# Reading a minibinder's interface with a bacterial enzyme IIA

A methionine lay exposed on the first helix of our target, offering a flexible, greasy patch for a binder to cover. Farther along that helix came a glycine, a serine and a pair of lysines, and beside it stood a helix bearing histidines. The target was the bacterial lactose-specific phosphotransferase enzyme IIA component, and its partner was a 91-residue minibinder. Every structure and binding effect here came from computation, and none was measured.

Target sequence: MEEYQEIIMGIITNSGVAKSKAMDAIALAQKGNTQLAAERLEESKAELVKAHKSQTRLIQQEAGGTAHEVTLLMVHAQDHLMSAITTKDLAGHMIELYNRLNRYEDITNHTSNGGNNG

Starting binder: MRRIHKKVVRIFKEVIKENPRGRAQVKAAKREGEREYRAARTKEAEAEVIILMLVFLVDFVSELASQGNPKSDELFKEIQEVTKELFRAAR

Co-folded model of the target and the binder:
């Protein structure tokens, strides 16, 4: 079991965690948990940094003369990485949308119901 | 290696519980992985089967994540931990 397979599995699993955290962040924003949503999105970004570092390590090995075969497992890892990046990017936009919606609902509820004093 | 395989099988069972629509597909992947693991003649072959099973799990859990299933984060973390155990054992 080689370092190459370990790095590939790291890309796959870090990407999976990143995707899950991005989806969780959207759900939290939808429920009005704005601060926790932002924190969860940052956790997603941190997982993607780990995946990118692993990818960079492979590129550096290739540049240094240690070329690895392009395998189906490596292609699969790129699919998961790109899916996670796209999900994280879209999650950022959806969180902002929900934050604006939640803020609007809070304003209208206060003016309609005489305010929420806590 | 056997302990790691048992953990992977346990994660398959958790995914089956969470994926009623894809239950048959997850069950089929689990059975094939178990069959291939029993057939493996070397530690290296066993590890290769476990890697394939983990890849199937990532794919299934990624689908759960896309559906907004709240268990997907926990399931990915379990997959990460078992993956680390696999490569530690292979050294």
């Amino acid at each position: 079991m080689e370092e190459y397979q370990e790095i590939i599995m790291g890309i796959i699993t870090n990407s999976g965690v990143a995707k899950s955290k991005a989806m969780d962040a959207i759900a939290l924003a939808q429920k009005g948990n704005t601060q926790l949503a932002a924190e969860r999105l940052e956790e997603s970004k941190a997982e993607l940094v780990k995946a990118h570092k692993s990818q960079t390590r492979l590129i550096q090995q290739e540049a240094g003369g240690t070329a690895h075969e392009v395998t189906l497992l490596m292609v699969h890892a790129q699919d998961h990485l790109m899916s996670a990046i796209t999900t994280k990017d879209l999650a950022g936009h959806m969180i902002e949308l929900y934050n604006r919606l939640n803020r609007y609902e809070d304003i209208t509820n206060h003016t309609s119901n005489g305010g929420n004093n806590g | 290696m056997r302990r790691i395989h048992k953990k992977v099988v346990r994660i398959f069972k958790e995914v089956i519980k969470e994926n009623p629509r894809g239950r048959a597909q997850v069950k089929a992947a689990k059975r094939e992985g178990e069959r291939e693991y029993r057939a493996a003649r070397t530690k290296e072959a066993e590890a290769e089967v476990i890697i394939l099973m983990l890849v199937f799990l990532v794919d299934f859990v990624s689908e759960l994540a896309s559906q907004g299933n709240p268990k997907s984060d926990e399931l990915f973390k379990e997959i990460q931990e078992v993956t680390k155990e696999l490569f530690r054992a292979a050294r």

Let's get our bearings. On the binder's helix 3, I51, V55 and V58 covered the region around target M9 and I12. Binder D59 hydrogen-bonded to target H76 and H80, and binder S62 and S66 to target K19. Helix 4 ran back along the site, from binder S72 at target S20 to binder F87 at target M9. Each design was built on the best design so far and compared with it.

## 1. F87V

Following F87V, the complex showed greatly impaired predicted binding. The phenylalanine, near the end of helix 4, had rested against target Q5, E6 and M9. With valine, the binder could not be placed reliably. A short, branched side chain probably could not span the surface that the ring had covered. The starting design stayed.

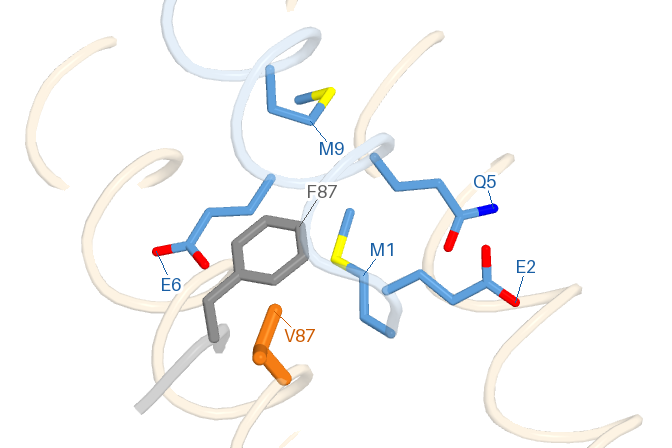
F87V beside target M1, E2, Q5, E6 and M9, with the old side chain gray, the new one orange and target residues blue. Throughout, dashed lines are the polar contacts of just the one model drawn; the description keeps to bonds found in a majority of the models.

## 2. V58Q

Engineered into the starting design, the V58Q mutation loosened modelled binding. This helix 3 valine had touched target I12 and H80. Glutamine kept those neighbours and added a hydrogen bond to the backbone of I12. Why didn't that help? Perhaps taking an amide out of water cost more than the bond repaid. Valine was retained.

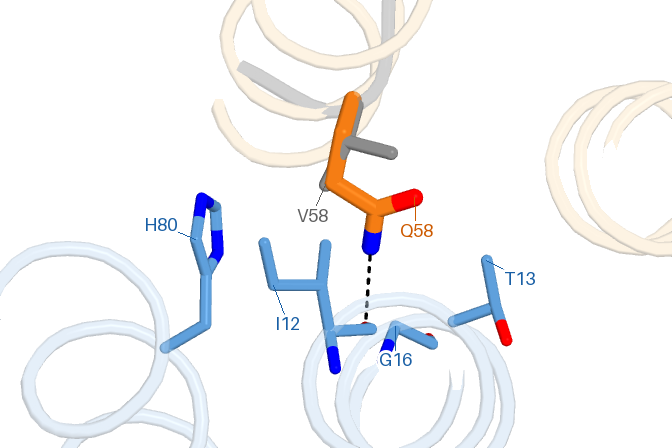
V58Q with target I12, T13, G16 and H80.

## 3. V55F + D59Y + K77R

With V55F + D59Y + K77R included, the binder was expected to fall far behind the best design so far. On helix 3, V55 had met target M9 and H76, and D59 had bonded to the histidines. On helix 4, K77 had sat near the like charge of target K21.

No dependable arrangement emerged for the variant. The new rings may have crowded the histidines, and arginine kept the positive charge, but we can't assign the blame. All three mutations were dropped.

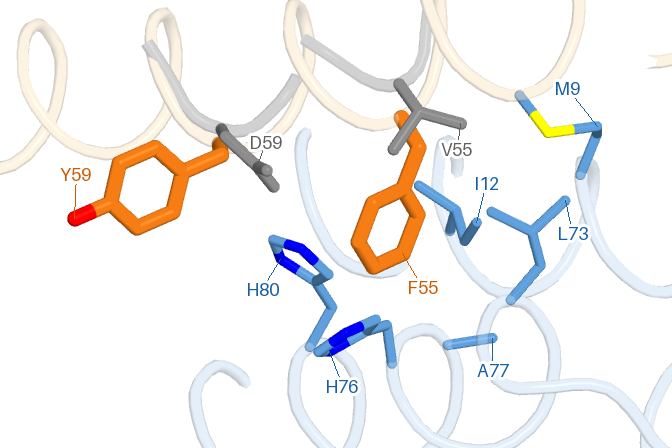
V55F + D59Y among target M9, I12, L73, H76, A77 and H80.

## 4. V55L

Modelling V55L suggested poorer binding. Leucine still reached target M9 from helix 3, but exchanged valine's contact with target H76 for one with L73. Both side chains are hydrophobic, so the difference probably lay in shape, with compact valine fitting more comfortably. V55 stayed.

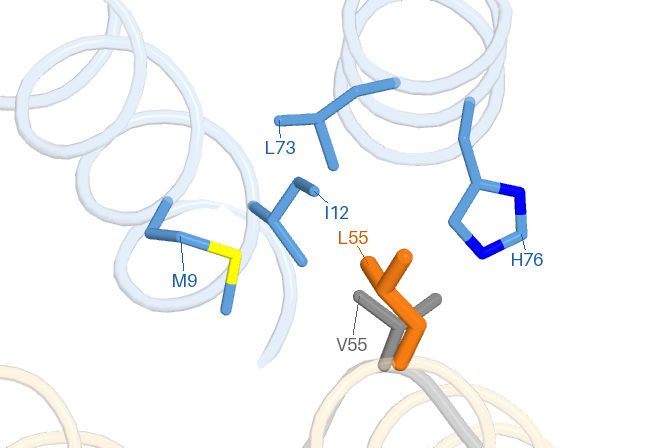
V55L near target M9, I12, L73 and H76.

## 5. F76Q

Next, F76Q on the binder: predicted binding was sharply up against the best design so far. The helix 4 phenylalanine had lain across target G16, V17 and S20, while glutamine touched only G16 and V17. Nearby, binder D73 settled against target K21, and binder K77 against target V17. Binder V55 and V58 lost touch with the target histidines, and D73 lost its backbone hydrogen bond to target S20.

Those exchanges don't readily explain so large a gain. Possibly a slimmer, polar side chain let the helices sit together more easily. F76Q was carried forward.

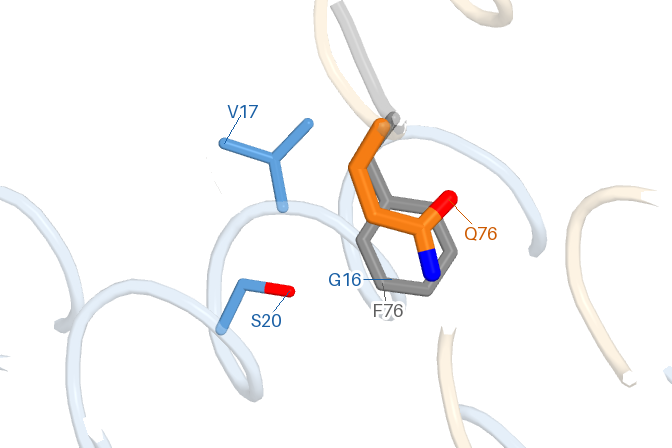
F76Q over target G16, V17 and S20.

## 6. D59L + L86Y + F87Y

All told, the D59L + L86Y + F87Y variant was predicted to bind far more weakly. Its position on the target was uncertain. Leucine could not supply D59's hydrogen bonds to target H76 and H80, and tyrosine added a hydroxyl to the ring that had covered target Q5, E6 and M9. Binder L86 had made no consistent contact. Losing the aspartate was a plausible cause, but it was not tested alone, and the set was discarded.

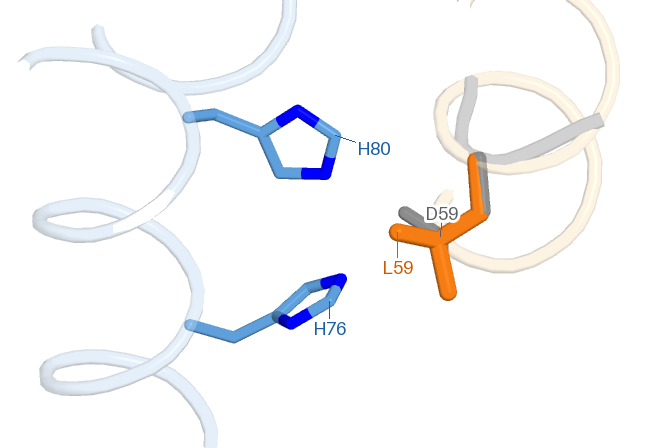
D59L beside target H76 and H80, with the variant laid onto the earlier design's pose.

## 7. I79Q

Following I79Q, computed binding was severely impaired. This helix 4 isoleucine had only grazed target T13, yet its replacement left no trustworthy placement for the binder. The interface contacts didn't account for that. Isoleucine may have helped hold the binder's own helices together, a job poorly suited to glutamine. I79 remained.

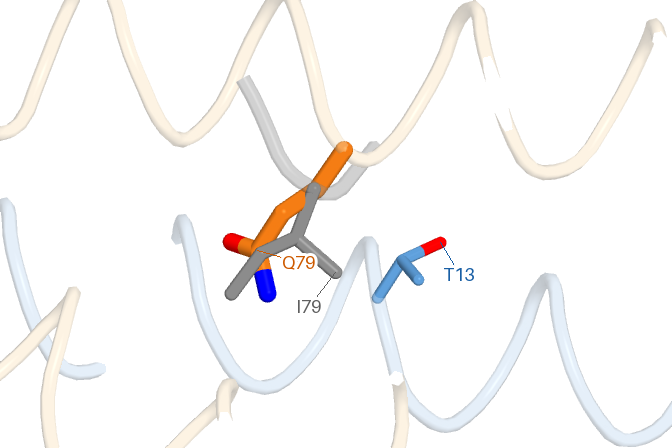
I79Q next to target T13.

## 8. S72N

Introduced into the best design so far, S72N loosened predicted binding considerably. Serine, early in helix 4, had hydrogen-bonded to target S20. Asparagine bonded to both S20 and target D24, and binder A65 picked up target M23. Over on helix 3, however, S62 and S66 lost their hydrogen bonds to target K19. The larger side chain seemed to gain locally at its neighbours' expense, and serine was kept.

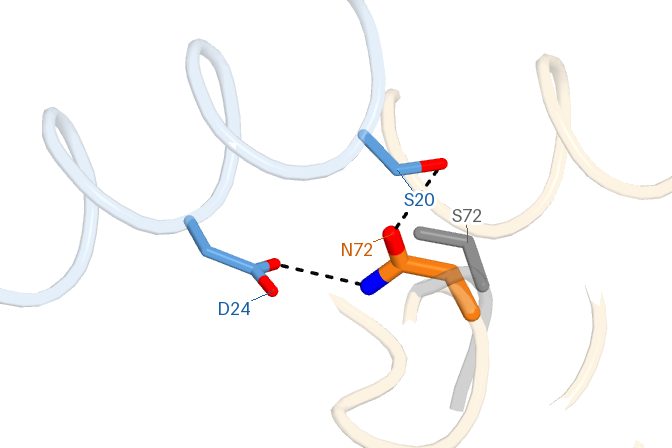
S72N with target S20 and D24.

## 9. S62Q

As long as it carried S62Q, the binder was expected to trail the best design so far by a wide margin. The helix 3 serine had hydrogen-bonded to target K19. Glutamine merely leaned on that lysine and bonded to target H80 instead. Binder S66 also lost its bond to K19, and binder K77 left target V17. As in design 8, the loss coincided with broken bonds to K19, which suggested that they mattered. S62 stayed.

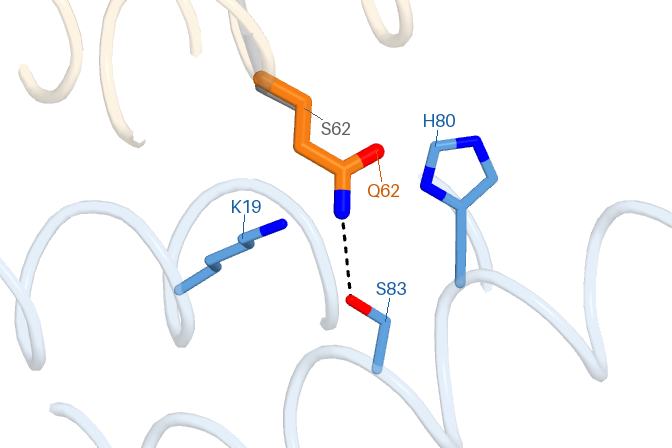
S62Q among target K19, H80 and S83.

## 10. A65D + A90L + R91E

Evaluating A65D + A90L + R91E pointed to much poorer predicted binding. Binder A65 had touched target S20, A90 had lacked a regular partner, and the terminal R91 had formed a salt bridge with target E6. The variant sat differently, with L90 against target L97, and D65 and E91 just brushing target S83 and R100, respectively.

Reversing the charge opposite E6 could have disfavored the original arrangement, as could forcing an aspartate into an alanine's space. None of these mutations was kept.

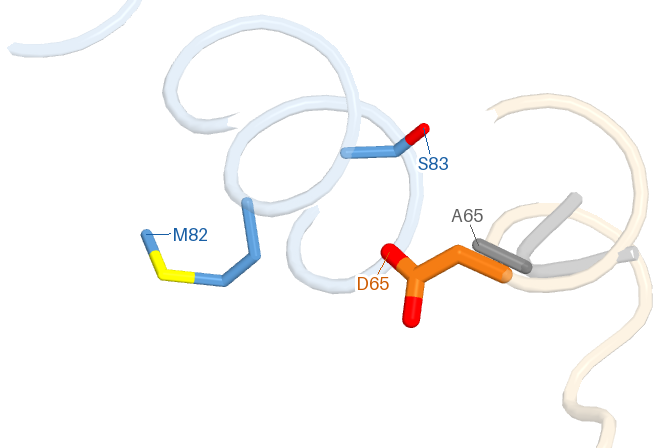
A65D near target M82 and S83, with the old binder laid onto the new pose.

## 11. E48L + K77V + F87L

Then E48L + K77V + F87L on the binder: computed binding was steeply down. Binder position 48 lost its faint contact with target Q5. V77 kept target V17 and removed the like charge near target K21, while binder V55 gained target L73. L87 touched target M1 and E6, but no longer Q5 or M9. Given design 1, losing the ring was a reasonable suspect, though the other mutations may have contributed. The set was rejected.

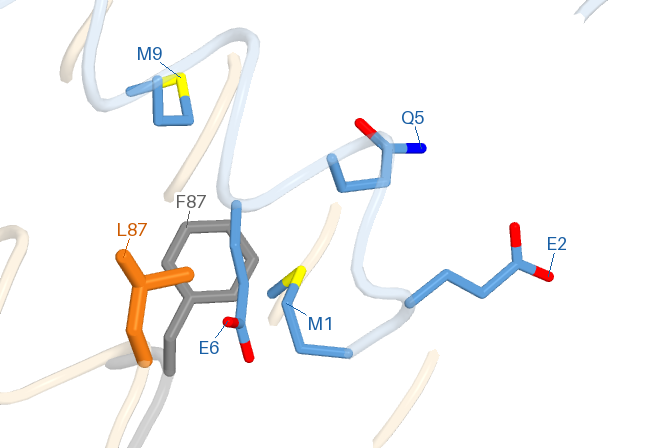
F87L beside target M1, E2, Q5, E6 and M9.

## 12. F87M

On balance, the F87M variant bound more weakly in the prediction. Methionine held on to target E6 and M9 and traded Q5 for M1. Binder V55 gained target L73, and binder S72 added a backbone hydrogen bond to target S20. Even so, a flexible chain apparently could not replace a broad, rigid ring. Phenylalanine stayed.

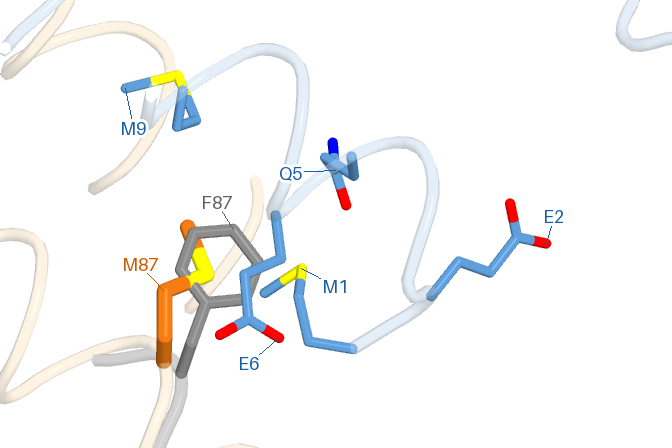
F87M with target M1, E2, Q5, E6 and M9.

## 13. A47Y + F87L + A90M

Following A47Y + F87L + A90M, the modelled complex showed heavily impaired binding. Neither alanine had made a lasting target contact. Now the binder shifted: L87 left the patch around target M9 for E96, L97 and R100, Y47 met target Y104, and M90 met target R100, L101 and Y104. Contacts with target S20 and K21 were lost. The new surface seemed a poor exchange for the old, and the mutations were dropped.

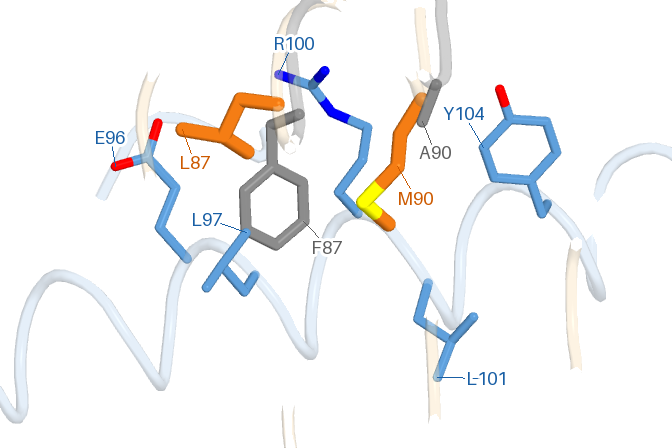
F87L + A90M near target E96, L97, R100, L101 and Y104, with the old binder laid onto the new pose.

## 14. D73V + Q76N + Q80K

Built into the best design so far, D73V + Q76N + Q80K tightened predicted binding. All three lay on helix 4. D73 had formed a salt bridge with target K21, but had also sat near the negative charge of target D24. Valine gave up both the attraction and the repulsion, nestling against target S20, K21 and D24.

Binder N76 kept glutamine's contacts with target G16 and V17, and added hydrogen bonds to the G16 backbone and to S20. Glycine has no side chain, which probably let the short amide get close.

Binder K80 still lay along target T13 and V17. It turned a hydrogen bond with target E47 into a salt bridge and bonded to target N14, although it approached the positive charge of target K50. Any of these changes could have helped, and they went forward together.

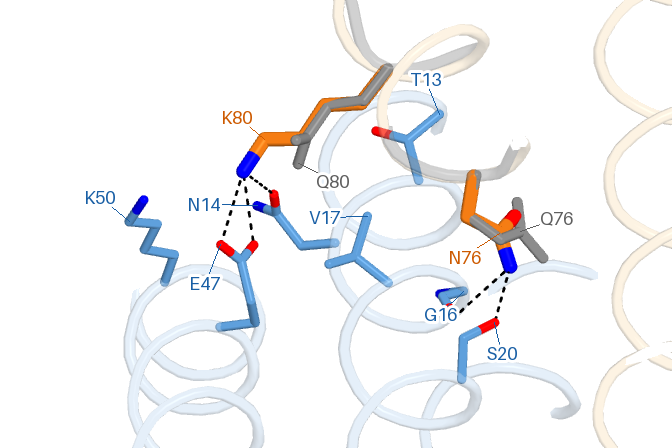
Q76N + Q80K with target T13, N14, G16, V17, S20, E47 and K50.

## 15. A65M + N76I

With A65M + N76I in place, the binder was expected to badly underperform the best design so far. On helix 3, methionine added target K19 to alanine's contact with S20. Isoleucine still covered target G16 and V17, but lacked asparagine's hydrogen bonds. Binder I51 gained target Q5, while binder E48 and S66 lost their bonds to target Q5 and K19, and binder S72 lost its backbone bond to S20.

Either crowding near K19 or lost polarity over G16 could have been responsible. Neither mutation was retained.

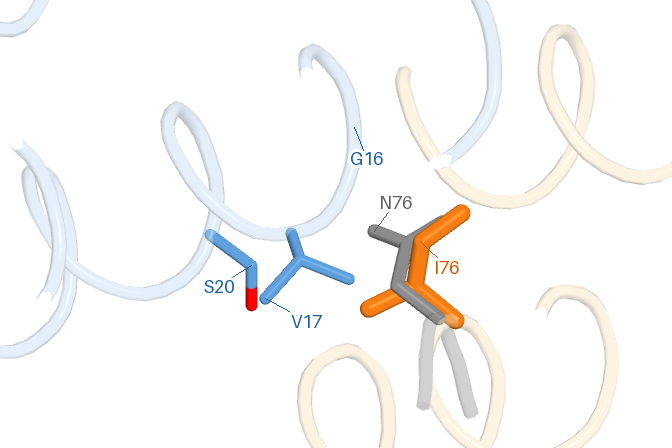
N76I over target G16, V17 and S20.

## 16. I51M + S66E

Modelling I51M + S66E suggested better binding. Toward one end of helix 3, isoleucine had touched target M1 and M9, and the longer methionine reached Q5 as well. At the other end, glutamate replaced serine's hydrogen bond to target K19 with a salt bridge, and lay against the lysine too. Wider coverage and complementary charge both made chemical sense, though their shares could not be separated. Both mutations were carried forward.

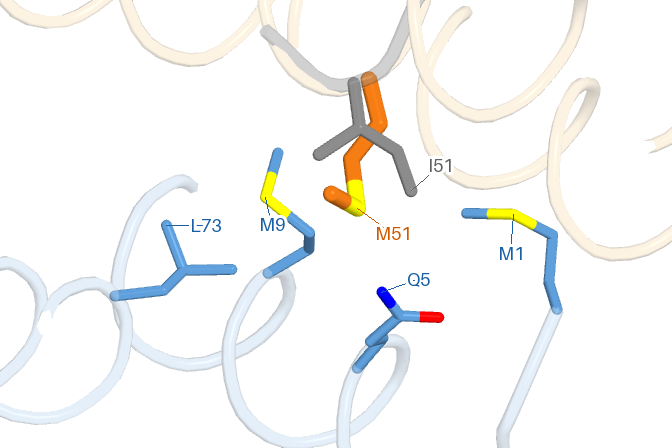
I51M among target M1, Q5, M9 and L73.

## 17. M51L + V73R + F87M

Next, M51L + V73R + F87M on the binder: predicted binding was far down. L51 and M87 each lost target M1 and Q5. Binder A47 also let go of M1, and binder K77 of target V17. R73 left target S20 and formed a salt bridge with target D24, but came up against the like charge of target R40. Thinner coverage at the start of the target helix and this repulsion may both have hurt. The set was discarded.

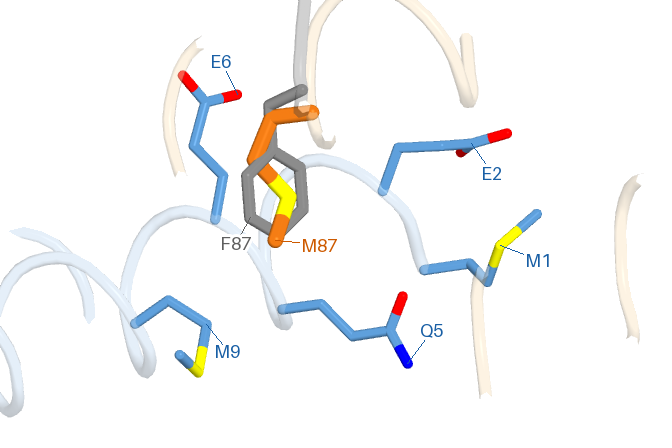
F87M near target M1, E2, Q5, E6 and M9.

## What this target wants from a binder

Design 16 was the best overall, with a confidently modelled interface and far better predicted binding than the start. It carried I51M + S66E + D73V + F76N + Q80K.

Final binder: MRRIHKKVVRIFKEVIKENPRGRAQVKAAKREGEREYRAARTKEAEAEVIMLMLVFLVDFVSELAEQGNPKSVELNKEIKEVTKELFRAAR

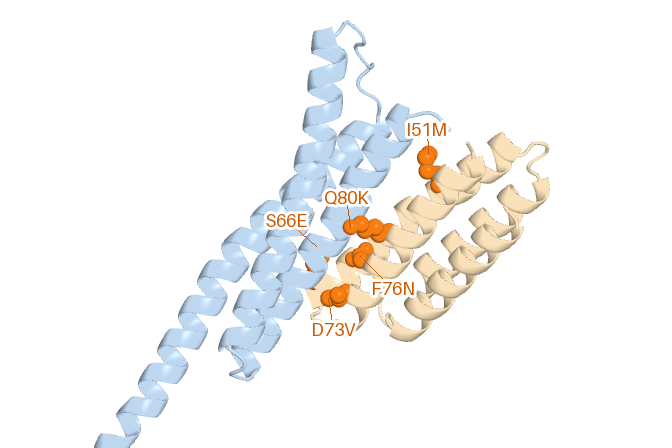
The whole final complex, with the target pale blue, the binder pale orange and side chains that differ from the start shown as orange spheres.

So what should we take away? Around target M1, M9 and I12, the predictions favored hydrophobic side chains of particular shapes: phenylalanine at binder position 87, compact valines at 55 and 58, and, as part of a paired change, methionine at 51.

Farther along, they favored mostly polar partners. Binder D59 served the target histidines, S62 and E66 held target K19, and S72 met target S20. Over target G16, binder position 76 did best with an amide, and F76Q was the only gain traced to a single mutation. Binder N76, a neutral V73 beside target K21 and D24, and K80 opposite target E47 were supported only as a group, just as E66 was only alongside M51.

The predictions argued against giving up the F87 ring, lengthening the serines at binder positions 62 and 72, and putting glutamine in place of binder V58 or I79. Above all, they favored keeping the hold on target K19, since designs that gained new contacts while losing bonds to that lysine fared much worse.